Client: What is the target, and where does the binder sit?

Consultant: It is a bacterial enoyl-CoA hydratase, possibly just one domain. The site combines a loop rich in aromatic residues with neighbouring helices. All structures and outcomes here come from prediction, not measurement, and real binding may differ.

Client: My binder is a nanobody, numbered sequentially rather than by an antibody scheme.

The target sequence is: MTRFDSYRDAFPNARLTRKPNGVLEIALHTEGGKLVFNGHTHEQFVDLFHAVGEDRETRVVVLTGTGDAFMDAISPEGFDFFSPLGYDKILREGRKVLTNILDVEVPMITALYCCTANMRC

The starting binder is: QVQLVETGGGLVQAGGSLRLSCATSGFDSNLYMQGWYRQAPGKERELVASIFSNGQMLYADSVKGRFTISRDNAKNTISLEMNSLKPDDTAVYYCNIISFFIFMSQNWGQGTQVTVSS

The two are predicted to dock like this:
């Protein structure tokens, strides 16, 4: 069992593929289509990039979307904007995602094809 | 840079109506939430209504059925139609845009006063 095997299927909104040459491909998706960003993905990405950063067998990360856009839209599901605890969780998760991305100590490449500056096609 | 300008506040009698507008400029992200907040004297700023980039809307329980948020992408404006106004709706109303790319970054307008007399 490799480190990758421990997390490869742990993330419903990220399809992970390990190449023999040490490339990790992360394809963000919602049910196989364009990613819908919401509170569930916001929380999930904290753990995703932590697991990626802890995987010392990775040499390069390729991060991409699915379909004709990197992200489709933001929806309110999974966020709580009406309580202090919900707001604190959102801010804490945002800081942790950034920290965990910066702790990925290998090159990370974003593959965008048709959706240029505004993340849409 | 993002600029937000609220208009449409004023004095109105209980049961009356107002329509607030918020013009935006300098904003070029589709990963956002736009919304209206309010702050009464001595109280915390609270969310009143929001609209997400996917078109879904949220309302505070205290305004459901009375307030309607809408967005006009061609004019880069959001609006808040306020009906059946109550004295408890008296506050400074702020529009805001929150971007959700990794960080929440927030941009606020100067606010517009709404006063509901009994």
């Amino acid at each position: 069992m490799t480190r990758f095997d421990s997390y490869r299927d742990a993330f419903p909104n990220a399809r992970l593929t390990r190449k023999p040459n040490g490339v990790l491909e992360i394809a963000l998706h919602t049910e196989g289509g364009k990613l819908v960003f919401n509170g569930h993905t916001h929380e999930q990405f904290v753990d995703l990039f932590h697991a990626v950063g802890e995987d010392r067998e990775t040499r390069v990360v390729v991060l991409t979307g699915t379909g004709d856009a990197f992200m489709d839209a933001i929806s309110p599901e999974g966020f709580d904007f009406f309580s202090p605890l919900g707001y604190d969780k959102i801010l804490r998760e945002g800081r942790k995602v950034l920290t965990n991305i910066l702790d990925v100590e290998v090159p990370m490449i974003t593959a965008l094809y048709c959706c240029t500056a505004n993340m849409r096609c | 840079q993002v600029q937000l300008v609220e208009t449409g506040g004023g004095l109105v009698q209980a049961g009356g109506s107002l329509r607030l507008s918020c013009a935006t400029s300098g904003f070029d992200s589709n990963l956002y939430m736009q919304g209206w907040y309010r702050q009464a004297p001595g109280k915390e700023r609270e969310l009143v209504a929001s609209i997400f980039s996917n078109g879904q809307m949220l309302y505070a329980d205290s305004v459901k059925g009375r307030f309607t948020i809408s967005r006009d992408n061609a004019k880069n404006t959001i609006s808040l139609e306020m009906n059946s106004l109550k004295p408890d709706d008296t506050a400074v109303y702020y529009c805001n845009i929150i971007s959700f790319f990794i960080f929440m970054s927030q941009n606020w307008g100067q606010g517009t006063q709404v006063t509901v007399s009994s």

Take p.Gln56Tyr/p.Phe100Tyr. Binder Gln56 rests on target Pro76, and binder Phe100 on Phe37, Ile74, Phe79 and Phe81. Does this variant hold on more tightly than its parent, the best design so far?

Consultant: Seemingly not; its predicted grip loosens. It has no reliable placement. A hydroxyl may suit Phe100's greasy surroundings poorly, though Tyr56 could also be responsible.

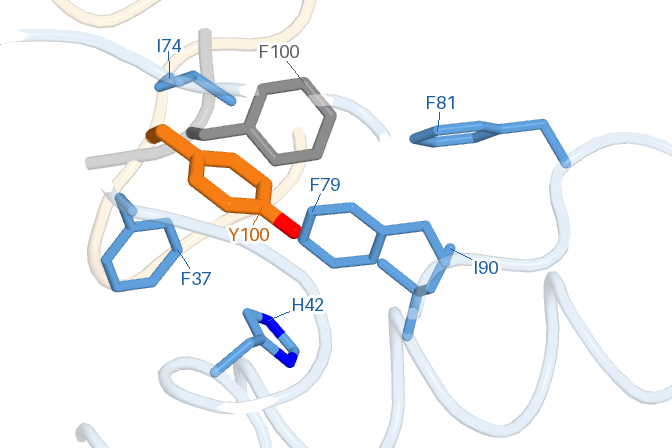
The p.Phe100Tyr substitution near Phe37, Ile74, Phe79 and Phe81, with the old side chain gray, the new one orange and target residues blue. In every panel, a dashed line is a polar contact in that particular model; some don't hold up in repeat predictions, and the text doesn't count them.

Client: Binder Asn30 grazes target Asp72 and Asn118, Leu58 contacts Pro76, Phe81 and Phe82, and Gln106 has no steady partner. After p.Asn30Arg/p.Leu58Gln/p.Gln106Glu, does binding go down?

Consultant: No, predicted binding goes up, making this the new parent. Glu106 packs against and hydrogen-bonds to target Tyr87, Gln58 keeps only Phe82, and Arg30 brushes the Asp72 region. Binder Ile98 and Met104 gain helix contacts. A carboxylate accepting the tyrosine's hydrogen bond plausibly helps, but no substitution is isolated.

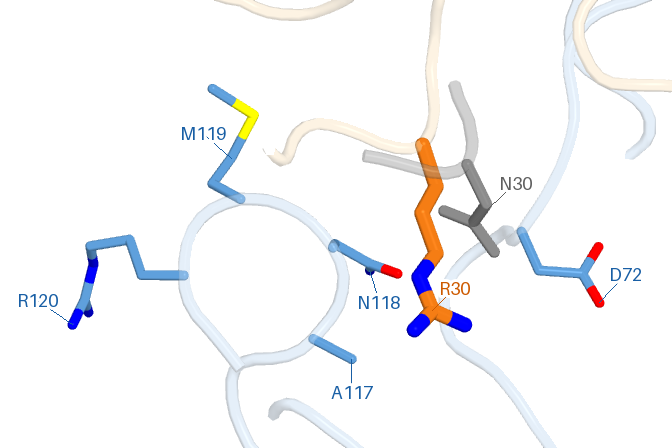
The p.Asn30Arg substitution near target Asp72, Ala117 and Asn118.

Client: Binder Leu31 lies against target Met71 and Ala73, and Phe103 against Leu98. Would p.Leu31Tyr/p.Phe103Gly bind better or worse?

Consultant: Better, by prediction, and both substitutions carry forward. Tyr31 only skims target Met71, and Gly103 the helix around Val97. Binder Ser53 gains a backbone-to-backbone hydrogen bond with target Ile74, while some packing disappears elsewhere. Shedding a bulky ring may let the loops settle, but the contacts don't clearly explain the gain.

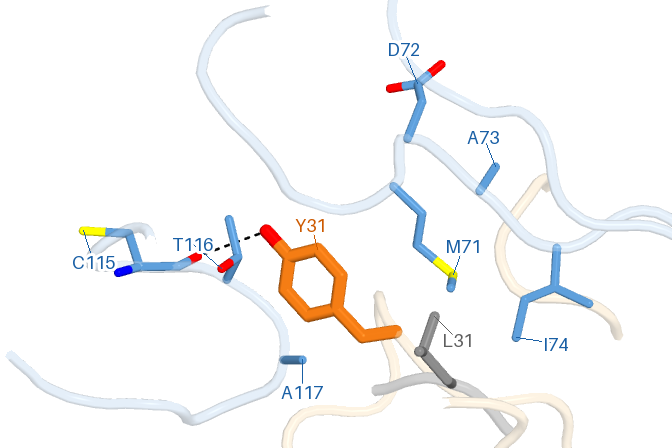
The p.Leu31Tyr substitution near target Met71, Ile74 and Cys115.

Client: Binder Tyr31 lightly touches target Met71, Ile74 and Cys115, while Glu106 bonds to Tyr87. Does p.Tyr31Phe/p.Glu106Arg hold more tightly?

Consultant: Seemingly not; the modelled grip is far looser. The binder shifts, Phe31 meets target Met71, and Arg106 finds no lasting partner. Binder Tyr37 also leaves target Tyr87. Arginine cannot accept a hydrogen bond as glutamate does, which may contribute.

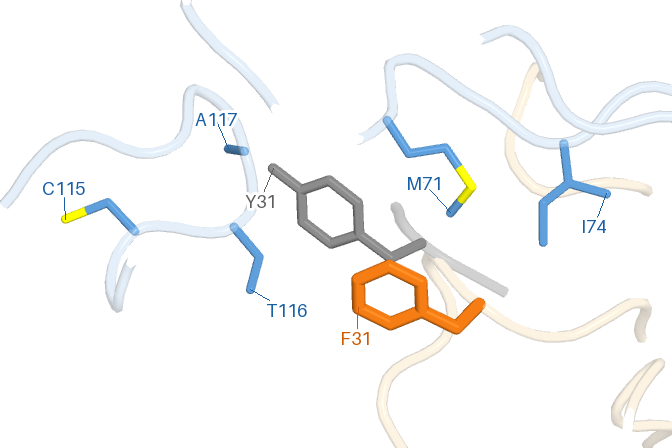
The p.Tyr31Phe substitution near target Met71, Ile74 and Cys115.

Client: Binder Phe52 covers target Ile74, Ser75, Pro76 and Phe81, and Ile102 contacts Ile101. Does binding drop with p.Phe52Tyr/p.Ile102Leu?

Consultant: No, it is expected to rise, and this becomes the parent. Tyr52 keeps the first three partners and trades Phe81 for Phe79. Leu102 reaches target Phe70, as does binder Tyr31. Together with binder Phe101, they form a hydrophobic cluster on that ring, a plausible source of the gain.

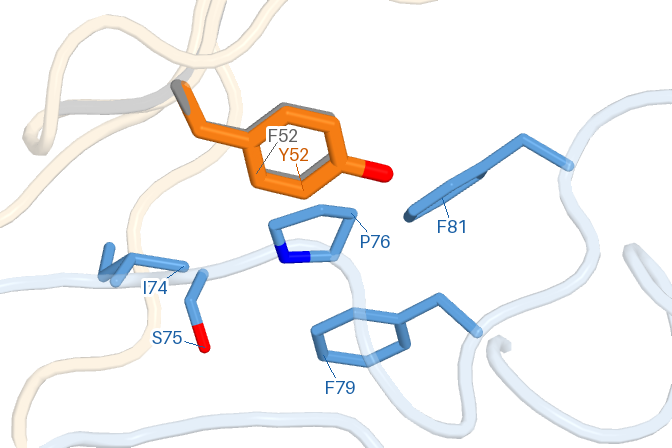
The p.Phe52Tyr substitution beside target Ile74, Ser75, Pro76, Phe79 and Phe81.

Client: Binder Tyr31 now contacts target Phe70 and Met71, and Ser53 hydrogen-bonds to Ile74's backbone. Is p.Tyr31Gln/p.Ser53Ile better or worse?

Consultant: Far worse in the prediction. No dependable binding position emerges. Glutamine removes a ring from the cluster, and branched isoleucine lacks serine's hydroxyl and may crowd the target backbone.

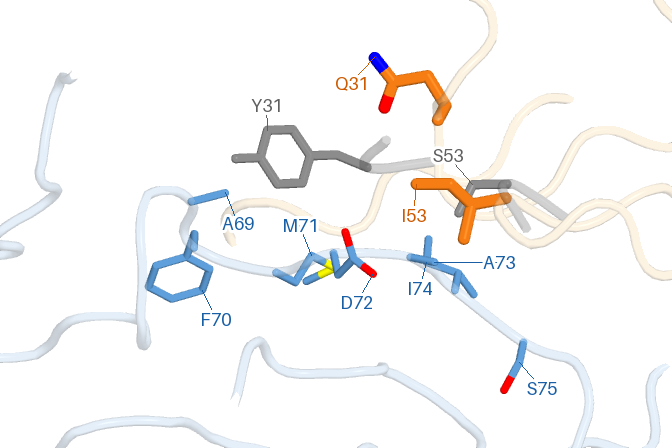
The p.Tyr31Gln/p.Ser53Ile variant laid onto the parent's pose, near target Phe70, Met71 and Ile74.

Client: Binder Tyr32 grazes target Ile74, Tyr52 covers Ile74 to Pro76 plus Phe79, and Gly103 skims Gly94 and Val97. Does p.Tyr32Phe/p.Tyr52Met/p.Gly103Ser grip more tightly?

Consultant: Apparently not; the predicted hold is much weaker. Its placement is uncertain, so I can only suspect that flexible methionine replaces the flat ring at 52 poorly.

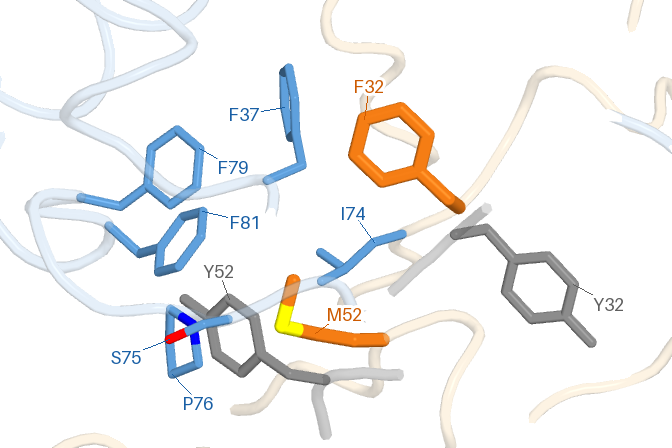
The p.Tyr52Met and p.Tyr32Phe substitutions near target Ile74, Pro76 and Phe79.

Client: Binder Asn54 shares a backbone hydrogen bond with target Ile74 and touches Ser75, Asn96 brushes Tyr87, and Tyr52 covers the loop. After p.Tyr52Ser/p.Asn54Asp/p.Asn96Asp, does binding fall?

Consultant: Yes, computed binding falls sharply. The binder moves, Ser52 and Asp54 hardly reach the loop, and Asp96 has no stable contact. Binder Tyr31 and Leu102 leave target Phe70. Serine is probably too small to replace the ring, and the added charges may also cost something.

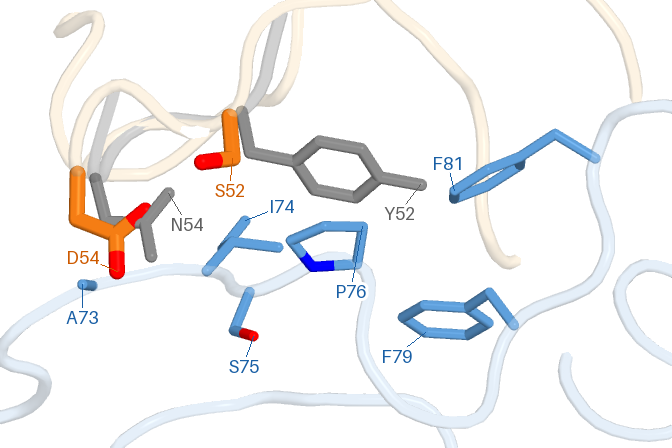
The p.Tyr52Ser and p.Asn54Asp substitutions near target Ile74, Ser75 and Pro76.

Client: Binder Asn54 holds target Ile74 and Ser75, and Leu102 sits on Phe70. Would p.Asn54Tyr/p.Leu102Met be better or worse?

Consultant: Worse, according to the model. Tyr54 bonds to target Asp72 and touches Ala73 but gives up the Ile74 bond. Met102 contacts target Ile101 instead of Phe70, which binder Tyr31 also loses. The new contacts apparently don't repay those losses.

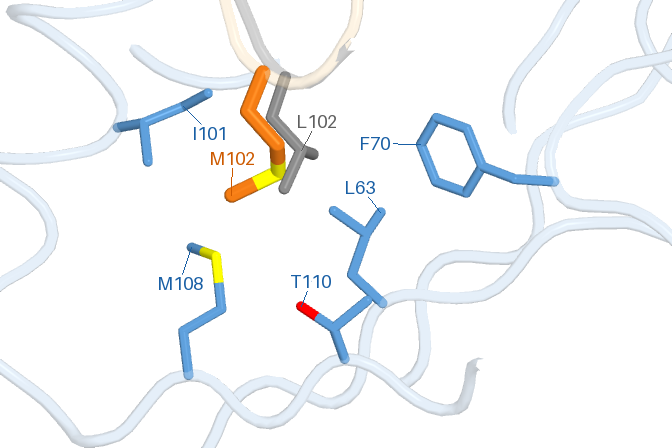
The p.Leu102Met substitution near target Phe70 and Ile101.

Client: Binder Phe101 rests on target Phe70, and Glu106 bonds to Tyr87. Does p.Phe101Ile/p.Glu106Trp tighten the hold?

Consultant: Seemingly not; it is predicted to loosen. Trp106 lies against target Tyr87 and Leu91 without the hydrogen bond, and Ile101 merely brushes Met71. The whole cluster leaves target Phe70, suggesting that it depends on the binder's ring at 101.

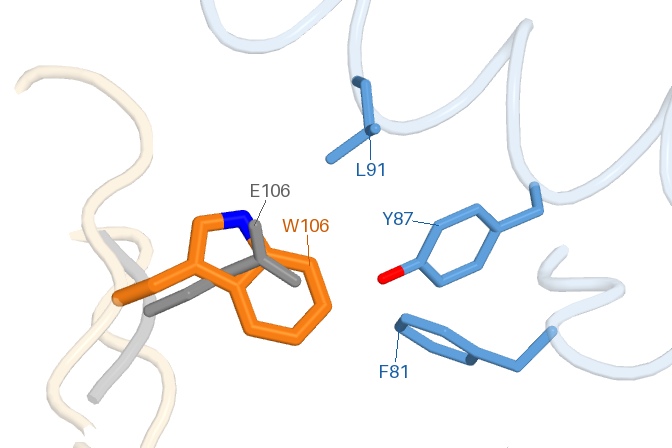
The p.Glu106Trp substitution near target Phe81, Tyr87 and Leu91.

Client: Binder Arg30 skims target Ala69 and Met71 to Ile74, while Tyr52 and Asn54 hold the stretch beginning at Ile74. Does p.Arg30Glu/p.Tyr52Phe/p.Asn54His lower binding?

Consultant: Yes, modelled binding goes down. Glu30 loses steady contact, Phe52 keeps only target Ile74 and Pro76, and both His54 and binder Ser53 lack their bonds to Ile74. Those missing bonds probably matter, and Glu30 may be repelled by target Asp72.

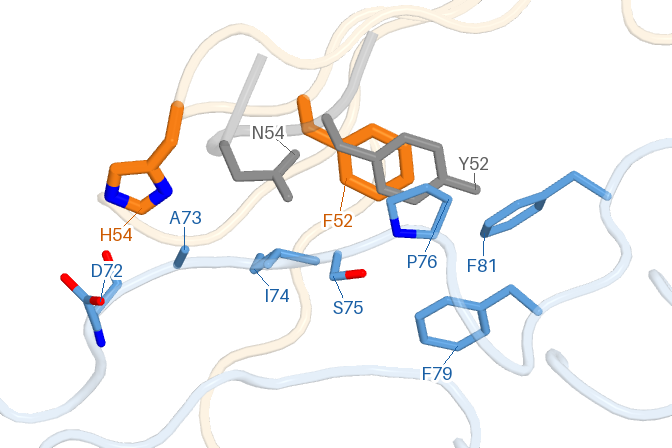
The p.Tyr52Phe and p.Asn54His substitutions near target Ala73, Ile74 and Pro76.

Client: Binder Gln58 leans on target Phe82, and Glu106 bonds to Tyr87. Better or worse with p.Gln58Gly/p.Glu106Gly?

Consultant: Much worse, as computed. No convincing arrangement is found. Glycine offers neither packing surface nor a side-chain acceptor, so two supports probably vanish together.

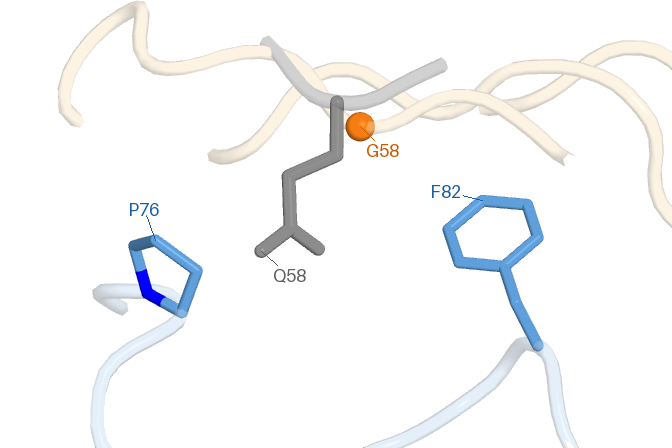
The p.Gln58Gly substitution near target Pro76 and Phe82.

Client: Binder Ser53 bonds to target Ile74, Tyr59 grazes Phe82, and Met104 nestles among His42, Ile90, Leu91 and Gly94. Does p.Ser53Lys/p.Tyr59Leu/p.Met104Gln hold more firmly?

Consultant: Seemingly not; the expected grip is far weaker. The model cannot place it with confidence. Lysine may crowd the target backbone, as isoleucine might, and glutamine puts a polar amide into a largely greasy patch.

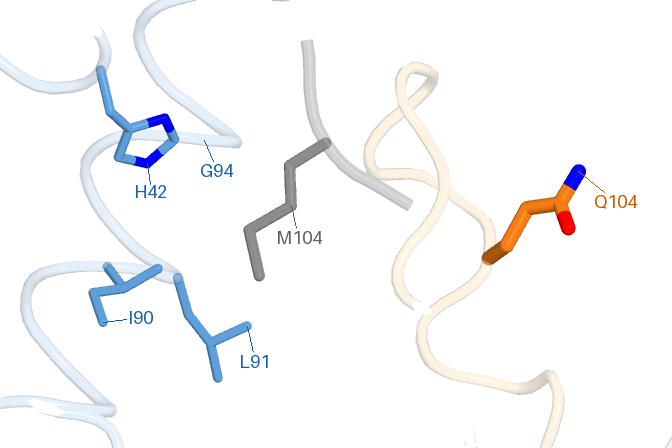
The p.Met104Gln substitution near target His42, Ile90, Leu91 and Gly94, with the variant laid onto the parent's pose.

Client: Binder Phe100 contacts target Phe37, His42, Ile74 and Phe79, Tyr52 covers the loop, and Gly103 skims Gly94 and Val97. Does binding decline after p.Tyr52Met/p.Phe100Val/p.Gly103Arg?

Consultant: Yes, steeply in the prediction. The binder repositions: Met52 touches target Pro76 and Phe81, Arg103 meets Leu91, and Val100 gains a backbone bond to His42 but loses Phe37 and Ile74. Binder Tyr31 and Tyr37 lose their packing. Removing two rings may undo the fit despite the fresh contacts.

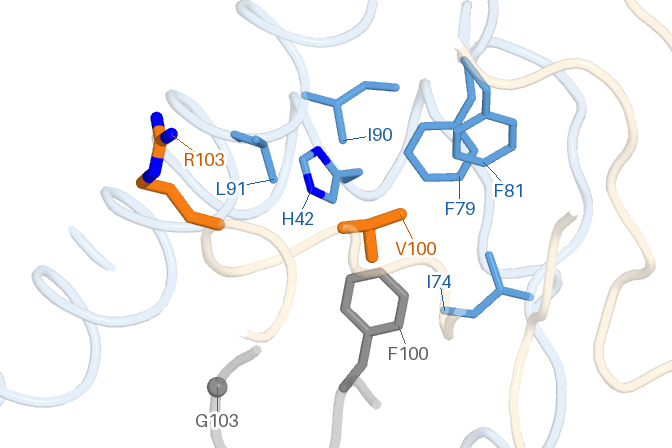
The p.Phe100Val and p.Gly103Arg substitutions near target His42, Phe79 and Leu91, with the old binder laid onto the new pose.

Client: Binder Tyr32, Tyr52 and Phe100 all touch target Ile74, the first only lightly. Would p.Tyr32Asp/p.Tyr52Phe/p.Phe100Tyr do better or worse?

Consultant: It is predicted to do far worse. Asp32 has no steady partner, although Phe52 keeps the loop contacts and adds target Phe81. Tyr100 bonds to target His42 but leaves Phe79, and binder Tyr31 and Phe101 lose Phe70. Both variants carrying Tyr100 fare poorly, which casts suspicion on the hydroxyl without isolating it.

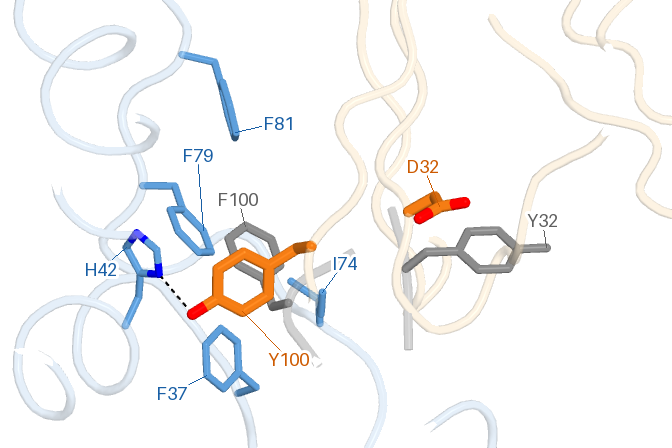
The p.Phe100Tyr and p.Tyr32Asp substitutions near target Phe37, His42, Ile74 and Phe79.

Client: Binder Arg30 brushes the target's Asp72 region, Tyr52 covers Ile74 to Pro76 plus Phe79, and Phe101 contacts Phe70. Is p.Arg30Ser/p.Tyr52Phe/p.Phe101Leu tighter?

Consultant: Seemingly not; its computed grip weakens. Phe52 still packs well, but Ser30 only grazes target Ala73, and Leu101 only Met71. Binder Tyr31 exchanges target Phe70 for Ile74 and a bond to Met71's backbone. As with isoleucine, an aliphatic residue at 101 appears to disturb the cluster.

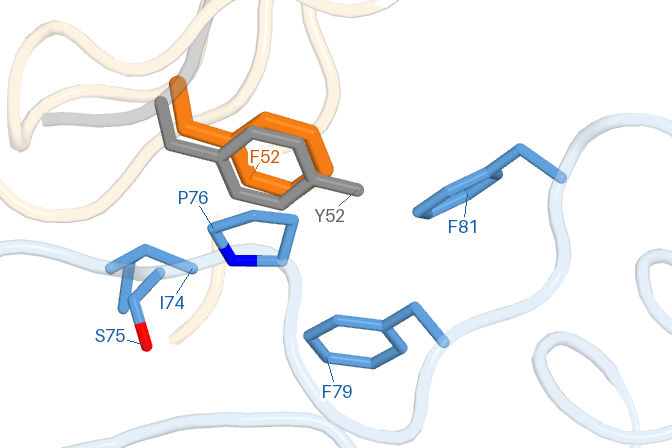
The p.Tyr52Phe substitution beside target Ile74, Pro76, Phe79 and Phe81.

Client: Binder Tyr59 grazes target Phe82, Ile98 contacts Phe81, and Phe100 sits among Phe37, His42, Ile74 and Phe79. Does p.Tyr59Phe/p.Ile98Phe/p.Phe100Trp reduce binding?

Consultant: Yes, a large drop is predicted. Phe59 changes little, Phe98 spreads over target Phe79, Phe81 and Ile90, and Trp100 contacts Phe37, Phe45 and Met71. The binder shifts, losing packing on target Phe70 and Tyr87. Two enlarged side chains probably overfill the space.

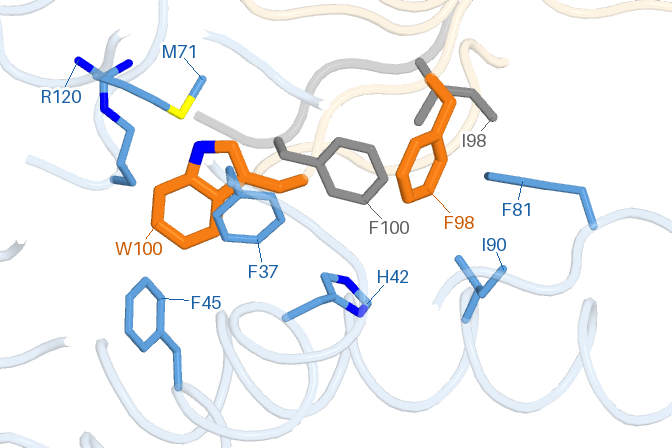
The p.Phe100Trp and p.Ile98Phe substitutions near target Phe37, Phe45, Met71 and Phe81.

Client: Which design comes out best overall?

Consultant: The one carrying p.Asn30Arg/p.Leu31Tyr/p.Phe52Tyr/p.Leu58Gln/p.Ile102Leu/p.Phe103Gly/p.Gln106Glu. It is predicted to bind far better than the start, with a confidently modelled interface.

Its sequence is: QVQLVETGGGLVQAGGSLRLSCATSGFDSRYYMQGWYRQAPGKERELVASIYSNGQMQYADSVKGRFTISRDNAKNTISLEMNSLKPDDTAVYYCNIISFFLGMSENWGQGTQVTVSS

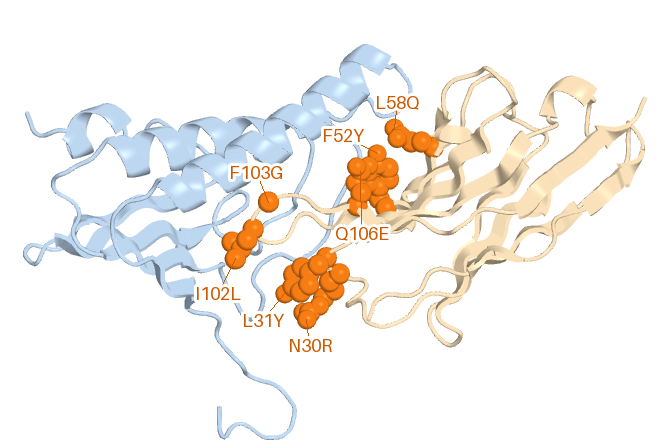
The whole final complex, with the target pale blue, the binder pale orange and side chains that differ from the start as orange spheres.

Client: What does this target want from a binder?

Consultant: The predictions favor hydrophobic packing held in register by a few hydrogen bonds. On the target loop, that means binder Tyr31, Phe101 and Leu102 around Phe70, an aromatic ring at 52 over Ile74 to Pro76, and compact, polar Ser53 and Asn54 bonding to Ile74's backbone. Binder Met33, Leu47, Gln58, Ala60 and Ile98 cover target Phe81 and Phe82.

They also favor phenylalanine at binder position 100 beside target Phe37 and Phe79, greasy Met104 against the helices, little bulk at 103, and an acceptor such as Glu106 facing target Tyr87.

They argue against removing the rings at 52 and 101, enlarging 53 or 54, changing the size or polarity of 100, and giving up the hydrogen bond at 106. Because substitutions always come in groups here, each single-position preference remains an inference.